Side-chain swaps in a minibinder for FliT

The target is the flagellar protein FliT from Xanthomonas.

Target sequence: MSIALADLHNDLHELREILRGEDYALAQAMVTDHARRLQAYLQQDGADRSREALKPLLALQQAVTAQMRMERDHAAAWLRASRQSSHAARSYSQAGLLG

Starting binder sequence: NESPDERDRRTIREINREIRELKRAERREERALAREEARITASDALDEDEKETIKAIVATQVKIMKIDNLIMYFELTSRVI

A model of the two together, with the target as the first chain:
Amino acid sequence: MSIALADLHNDLHELREILRGEDYALAQAMVTDHARRLQAYLQQDGADRSREALKPLLALQQAVTAQMRMERDHAAAWLRASRQSSHAARSYSQAGLLG
Amino acid sequence: NESPDERDRRTIREINREIRELKRAERREERALAREEARITASDALDEDEKETIKAIVATQVKIMKIDNLIMYFELTSRVI
């Protein structure tokens, strides 16, 4: 079965929807499948590996990554605030269970 | 000494190995954090408010870990491009 470049773009568009819903288990599966399909695409005879064809795909991957970094930083800020304001969280953290 | 095509194939194999290792590590970490959440739920040492607070903290740590792993995965796959 062959893989088209458009399929790889569709993977990333679908992933953005799944990330919006915060279904990280499904997102992990989709990223794994996307990586496998990307590598299979690049190994196909006749695949367009030009910078011009792949640059939009790389840009879309980088946009998804940037969005994930923003969400990650937001969660980390929440975590810091919660650990500072909660007696149970401070006790739990000092026991080494939260780090 | 190595041709460009041979280097590209070797690089892809190395990236594939790293991706497989990352996926295995992700599954191991996910299971470990799920066990910790179950342990907190079963605790007799914590009241329900404390359990709720610590569960939210653990859930946020899991979320951060999953996001970090997704970012690493994309960074690895971008190397083939």
């Amino acid at each position: 079965m062959s893989i088209a470049l458009a399929d790889l773009h569709n993977d990333l568009h679908e992933l953005r929807e799944i990330l919006r819903g915060e279904d990280y288990a499904l997102a992990q599966a989709m990223v794994t499948d996307h990586a496998r399909r990307l590598q299979a695409y690049l190994q196909q005879d006749g695949a367009d590996r030009s910078r011009e064809a792949l640059k939009p795909l790389l840009a879309l991957q980088q946009a998804v990554t940037a969005q994930m970094r923003m969400e990650r930083d937001h969660a980390a800020a929440w975590l810091r605030a919660s650990r500072q304001s909660s007696h149970a969280a401070r006790s739990y953290s000092q026991a080494g269970l939260l780090g | 000494n190595e041709s460009p095509d041979e280097r590209d194939r070797r690089t892809i194999r190395e990236i594939n190995r790293e991706i497989r290792e990352l996926k295995r590590a992700e599954r191991r970490e996910e299971r470990a954090l799920a066990r910790e959440e179950a342990r907190i739920t079963a605790s007799d040492a914590l009241d329900e408010d404390e359990k709720e607070t610590i569960k939210a903290i653990v859930a946020t740590q899991v979320k951060i870990m999953k996001i970090d792993n997704l970012i690493m995965y994309f960074e690895l796959t971008s190397r083939v491009i």

Every structure and binding effect here comes from a prediction model, so each is presumably a reasonable guess, but none is a measurement.

1. Problem: With the starting design as the baseline, what do T60->W and I64->D in the binder's second helix do? Solution: The variant scores far below the baseline and is dropped. T60 originally rests against target A75 and W78, and I64 against target R72, A75 and A76. The variant cannot be placed reliably, so its contacts are unknown. Burying a charged aspartate beside two alanines is plausibly costly, though the bulky tryptophan may contribute.

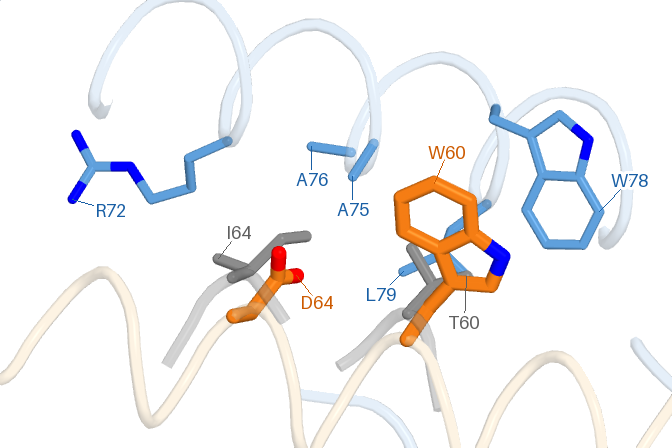
T60->W and I64->D near target R72, A75, A76 and W78, with old side chains gray, new ones orange and target residues blue. In every panel, a dashed line is a polar contact in that particular model; the text follows the consensus of the predictions, so the two can differ.

2. Problem: How does the same helix take I64->G with F74->Y? Solution: Predicted binding is reduced, and neither swap is kept. Glycine trades isoleucine's packing for a backbone hydrogen bond to target R72. Tyrosine still meets target L12, V31, V64 and M68, but loses L15 and brings a hydroxyl into nonpolar surroundings. Either change could be responsible.

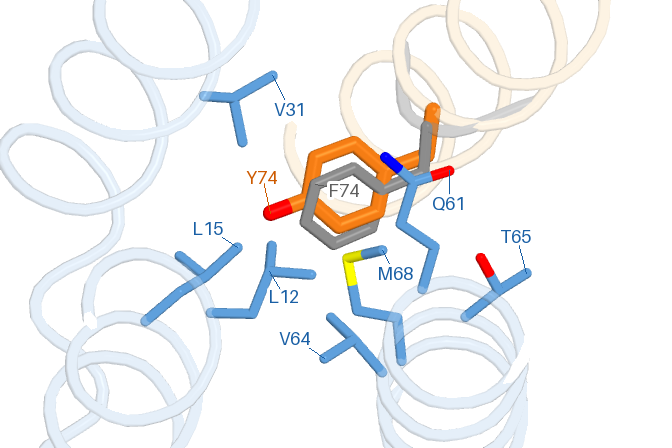
F74->Y among target L12, L15, V31, V64 and M68.

3. Problem: What follows from I67->G alone, also in the second helix? Solution: It is predicted to diminish binding, so I67 stays. Isoleucine nestles among target Y24, M68, E71 and R72, whereas glycine holds no lasting contact and the binder shifts position. This side chain probably helps seat the helix, which flexible glycine may also destabilize.

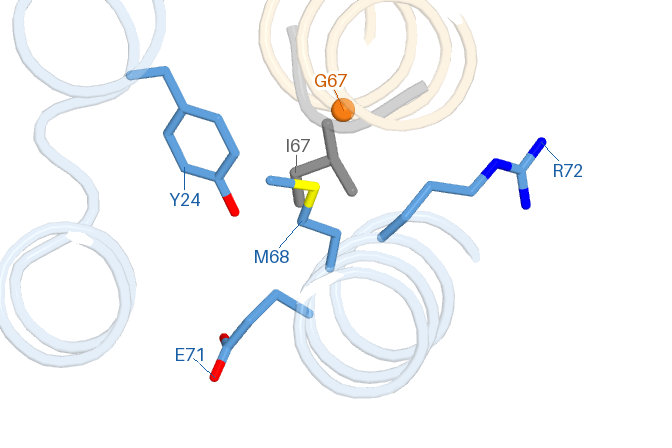
I67->G beside target Y24, M68, E71 and R72.

4. Problem: What about E36->V in the first helix and I71->Y in the second? Solution: The predicted effect is negative, and the baseline stands. Valine touches target Y92 but cannot keep glutamate's hydrogen bond to it. Tyrosine loses isoleucine's contact with target M68 and hydrogen-bonds to target R69, whose salt bridge with binder E75 disappears. The new bond apparently does not repay these losses.

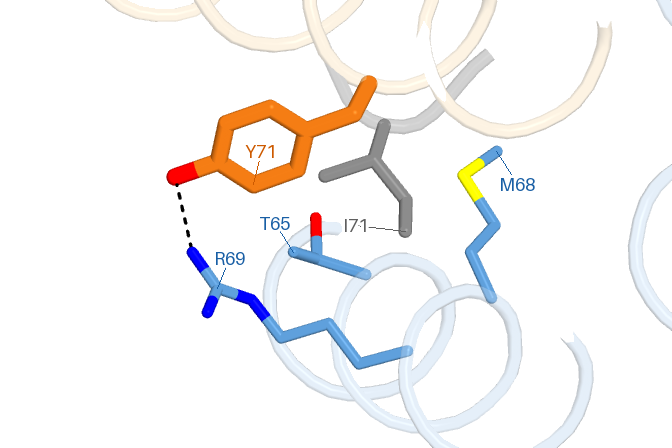
I71->Y beside target T65, M68 and R69.

5. Problem: How does Y73->E in the second helix fare? Solution: It is predicted to boost binding and enters the baseline. Tyrosine only grazes target V31, while glutamate lies against it and hydrogen-bonds to target T32. Binder K23 gains a bond to T32 too. A slimmer side chain may fit this spot better than a ring, with or without the added bonds.

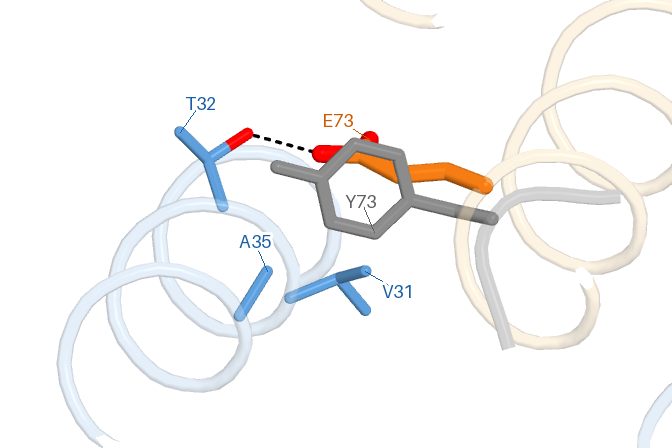
Y73->E beside target V31, T32 and A35.

6. Problem: What comes of E36->Q together with S78->A, near the binder's C-terminus? Solution: Predicted binding is essentially unchanged, and neither is adopted. Glutamine exchanges the hydrogen bond to target Y92 for bonds to the backbone of target L97 and L98. Alanine gives up serine's bond to target Q61, while binder V80 gains contact with target Q39. The gains and losses may cancel.

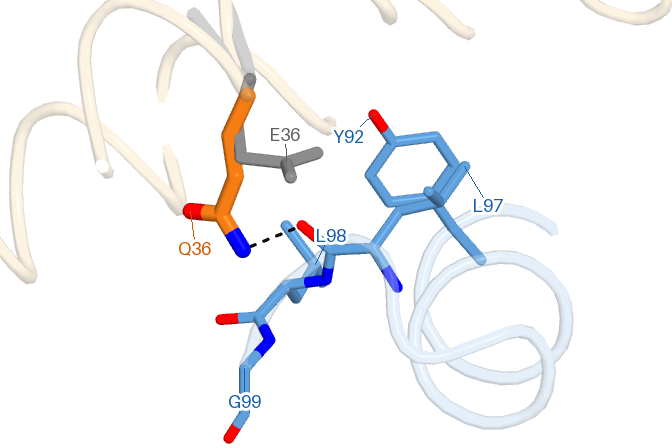
E36->Q near target Y92, L97 and L98.

7. Problem: What if I40->T in the first helix accompanies K66->I in the second? Solution: This variant is predicted to bind worse and is set aside. The smaller, more polar threonine loses isoleucine's hold on target Y92, while position 66 still touches target Y24. Elsewhere, binder N16 and K23 lose their hydrogen bonds to target Q39 and T32, respectively. The first helix may sit less snugly, but neither swap can be singled out.

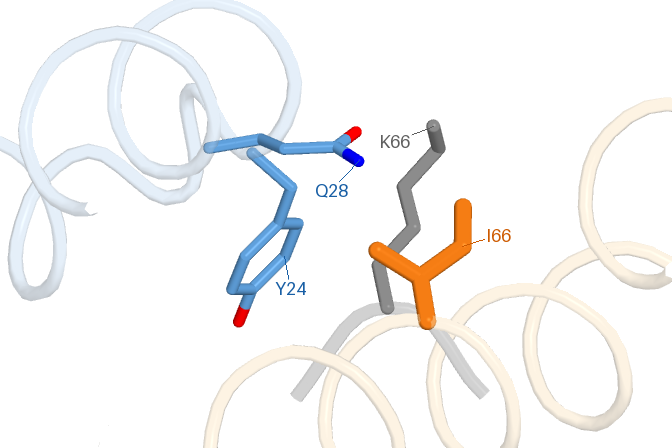
K66->I beside target Y24 and Q28.

8. Problem: How do I54->L and I57->Q, early in the second helix, compare with the baseline? Solution: The pair scores above it, and both are carried forward. Position 54 lets go of target A88 and Y92. Glutamine keeps contact with target W78, L79 and S82, exchanges A89 and L98 for R83, and hydrogen-bonds to S82. Binder Q61 leaves target L79 to bond with R83, and binder E36 loses its bond to target Y92. An amide plausibly suits this polar stretch of the target, though the swaps are not tested separately.

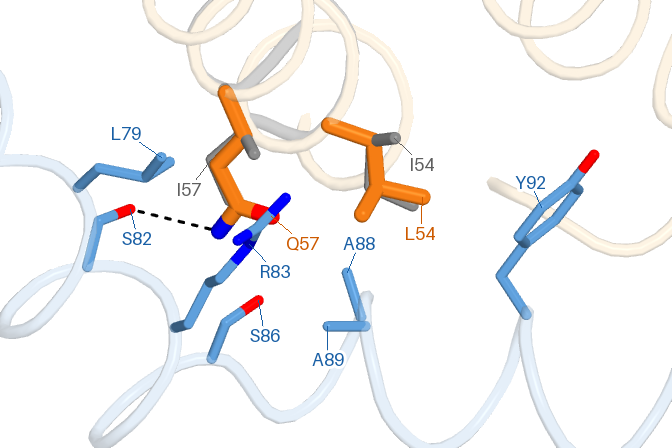
I57->Q and I54->L near target L79, S82, R83, A88 and Y92.

9. Problem: What does K23->S do in the first helix? Solution: The predicted effect is neutral, and K23 remains. The short serine loses lysine's hydrogen bond to target T32, and target Q28 changes bonding partner from binder E26 to binder E73. The lysine's bond therefore looks dispensable.

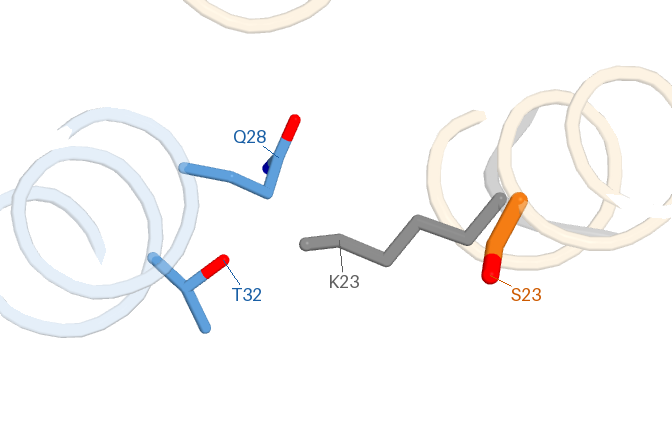
K23->S near target Q28 and T32.

10. Problem: What happens with D68->P in the second helix and I81->F at the chain's end? Solution: Predicted binding is greatly reduced, and both are discarded. Proline still touches target R72 but forfeits aspartate's salt bridge to it. Phenylalanine keeps target L38 and L54 and adds L57 and L58. Proline is the likelier culprit, since it also lacks the backbone hydrogen that a helix needs, but crowding by the ring cannot be excluded.

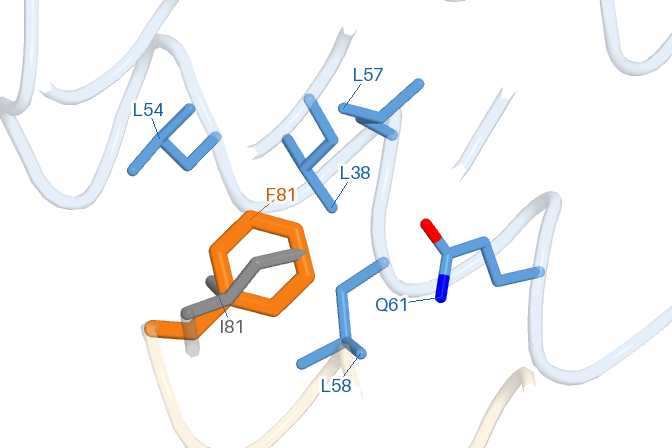
I81->F among target L38, L54, L57 and L58.

11. Problem: What is the effect of D8->L in the first helix with F74->M in the second? Solution: Predicted binding is improved, making this the baseline. Aspartate has no stable partner, whereas leucine finds a nonpolar one in target L42. Methionine retains target L12, V31 and Q61 but releases L15, V64 and M68. Binder D5 also gains a salt bridge to target R49, and binder I81 reaches target L57. Better anchoring of the first helix could explain the gain, as could methionine's flexibility.

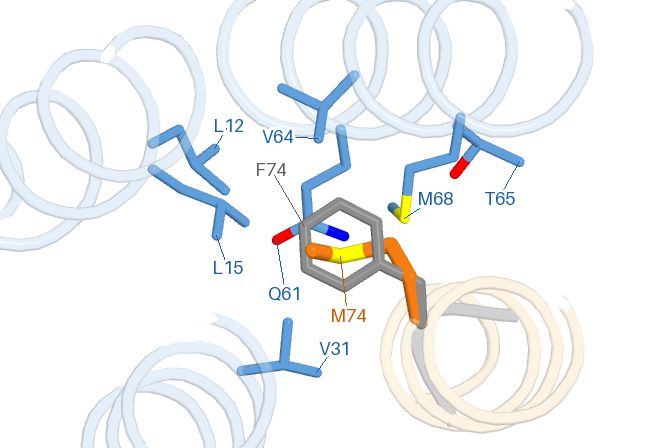
F74->M among target L12, L15, V31, Q61, V64 and M68.

12. Problem: How do the adjacent swaps M74->S and E75->D perform? Solution: They score about level with the baseline, which is retained. Serine replaces methionine's packing with a backbone hydrogen bond to target Q61, and binder S78 loses its own bond to that residue. Aspartate preserves the salt bridge to target R69. The contacts do not explain why so much lost packing is tolerated.

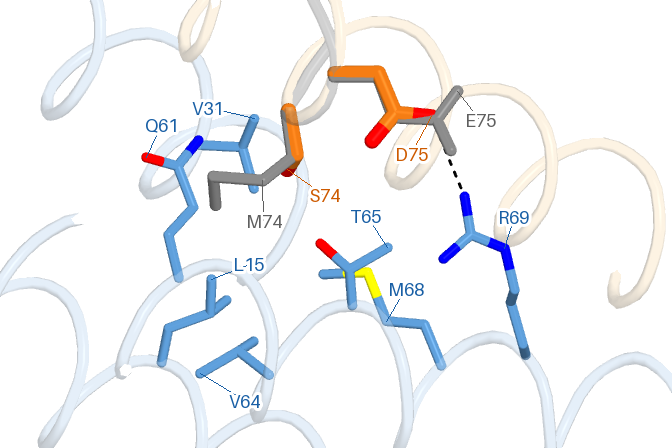
M74->S and E75->D near target V31, Q61 and R69.

13. Problem: Do K66->S and E73->L in the second helix alter the prediction? Solution: The variant is predicted to bind about equally well and is not kept. Serine still meets target Y24. Leucine stays against target V31 but loses glutamate's contact and hydrogen bond with target T32. This suggests that the gain in trial 5 owes more to removing tyrosine than to that bond.

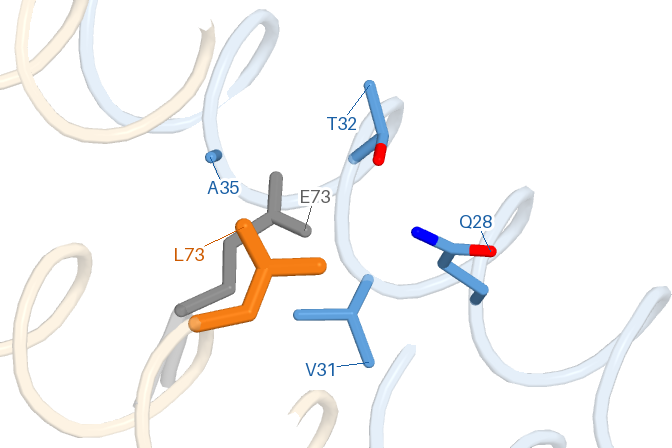
E73->L beside target V31 and T32.

14. Problem: What about E73->V with T77->W, a helical turn apart? Solution: Predicted binding hardly moves, so the baseline holds. Valine keeps only target V31, while tryptophan extends from target A35 to Q39. Binder N16 and K23 lose their hydrogen bonds to the target, and binder M74 moves from target L12 to L15 and V64. There seems to be room for a large ring at position 77, with no net benefit in this pairing.

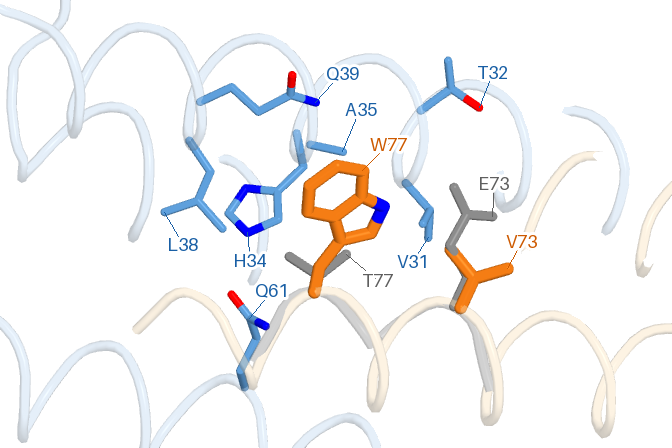
T77->W and E73->V near target V31, T32, A35 and Q39.

15. Problem: What results from N16->S in the first helix and V80->A at the end of the second? Solution: The pair scores alongside the baseline and is not carried forward. Serine loses the hydrogen bond to target Q39. Alanine only brushes target L42, where valine engages both L38 and L42. These contacts may be minor, or a new one between binder T60 and target L79 may compensate.

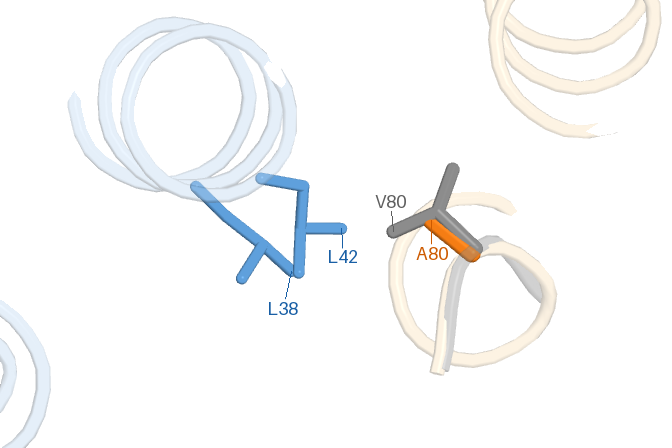
V80->A beside target L38 and L42.

16. Problem: How does the second helix respond to I67->L and E75->Q? Solution: Predicted binding is about the same, and the baseline stays. Leucine reproduces isoleucine's contacts with target Y24, M68, E71 and R72, so it apparently supplies the nonpolar bulk that glycine lacks. Uncharged glutamine loses the salt bridge to target R69, which seems inessential here.

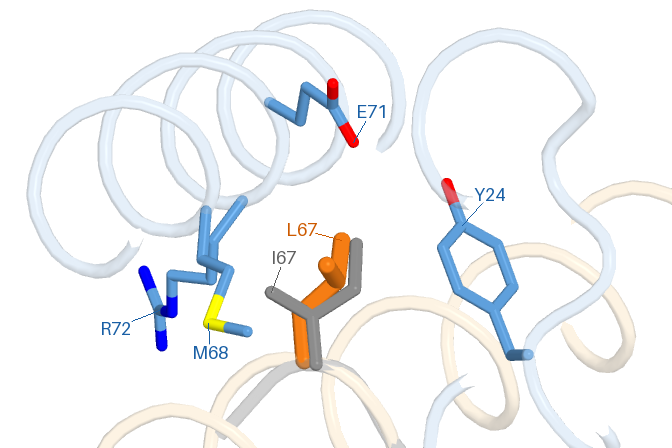
I67->L among target Y24, M68, E71 and R72.

17. Problem: What do I15->N in the first helix and T60->Y in the second bring? Solution: The predicted effect is roughly neutral, and neither is retained. Position 15 loses only a glancing contact with target Q39. Tyrosine keeps target A75 and W78 and adds L79. Since an aromatic ring fits here, I64->D looks the likelier cause of the drop in trial 1, although tryptophan is larger still.

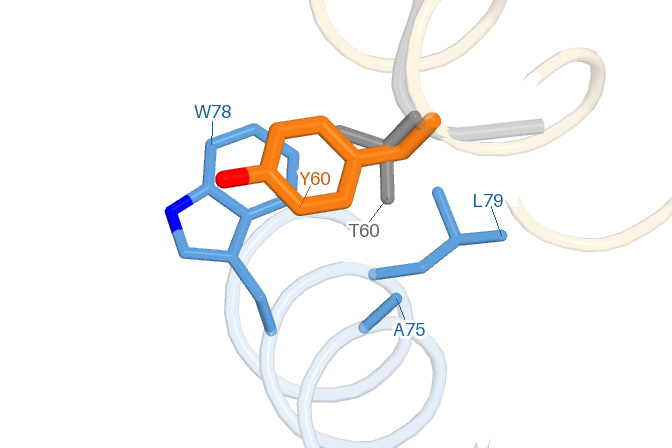
T60->Y beside target A75, W78 and L79.

The best design overall is the baseline from trial 11, which carries D8->L, I54->L, I57->Q, Y73->E and F74->M. It is predicted to bind far better than the starting design, and its interface is modelled with confidence.

Final binder sequence: NESPDERLRRTIREINREIRELKRAERREERALAREEARITASDALDEDEKETLKAQVATQVKIMKIDNLIMEMELTSRVI

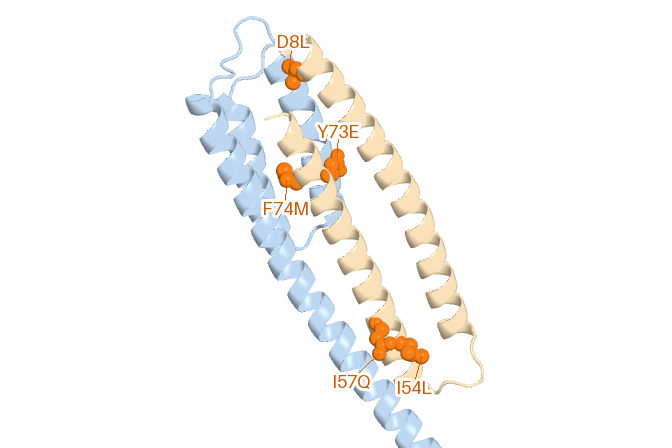
The whole final complex, with the target pale blue, the binder pale orange and side chains that differ from the start as orange spheres.

Against FliT, the predictions favor a long, unbroken helix with an aliphatic stripe. Binder I64 lies against target R72, A75 and A76, isoleucine or leucine at 67 sits by target Y24 and M68, and binder L70 and I71 continue the stripe around M68. Binder position 73 appears to prefer glutamate, leucine or valine to tyrosine beside target V31. Methionine serves at 74, though bulk there seems optional.

Toward the ends of the interface, the favored design matches the local chemistry. Binder Q57 and Q61 hydrogen-bond to the polar patch of target S82, R83 and S86, while binder L8 and I81 cover target leucines. The support for Q57 and L8 comes only from paired swaps. The polar bonds made by binder positions 16, 23, 75 and 78 each appear expendable, and larger rings at 60 or 77 bring no evident gain.

The predictions disfavor glycine at binder position 67 most directly. With the doubt that attends paired swaps, they also argue against glycine or aspartate at 64, proline at 68, and possibly tyrosine at 71 or 74.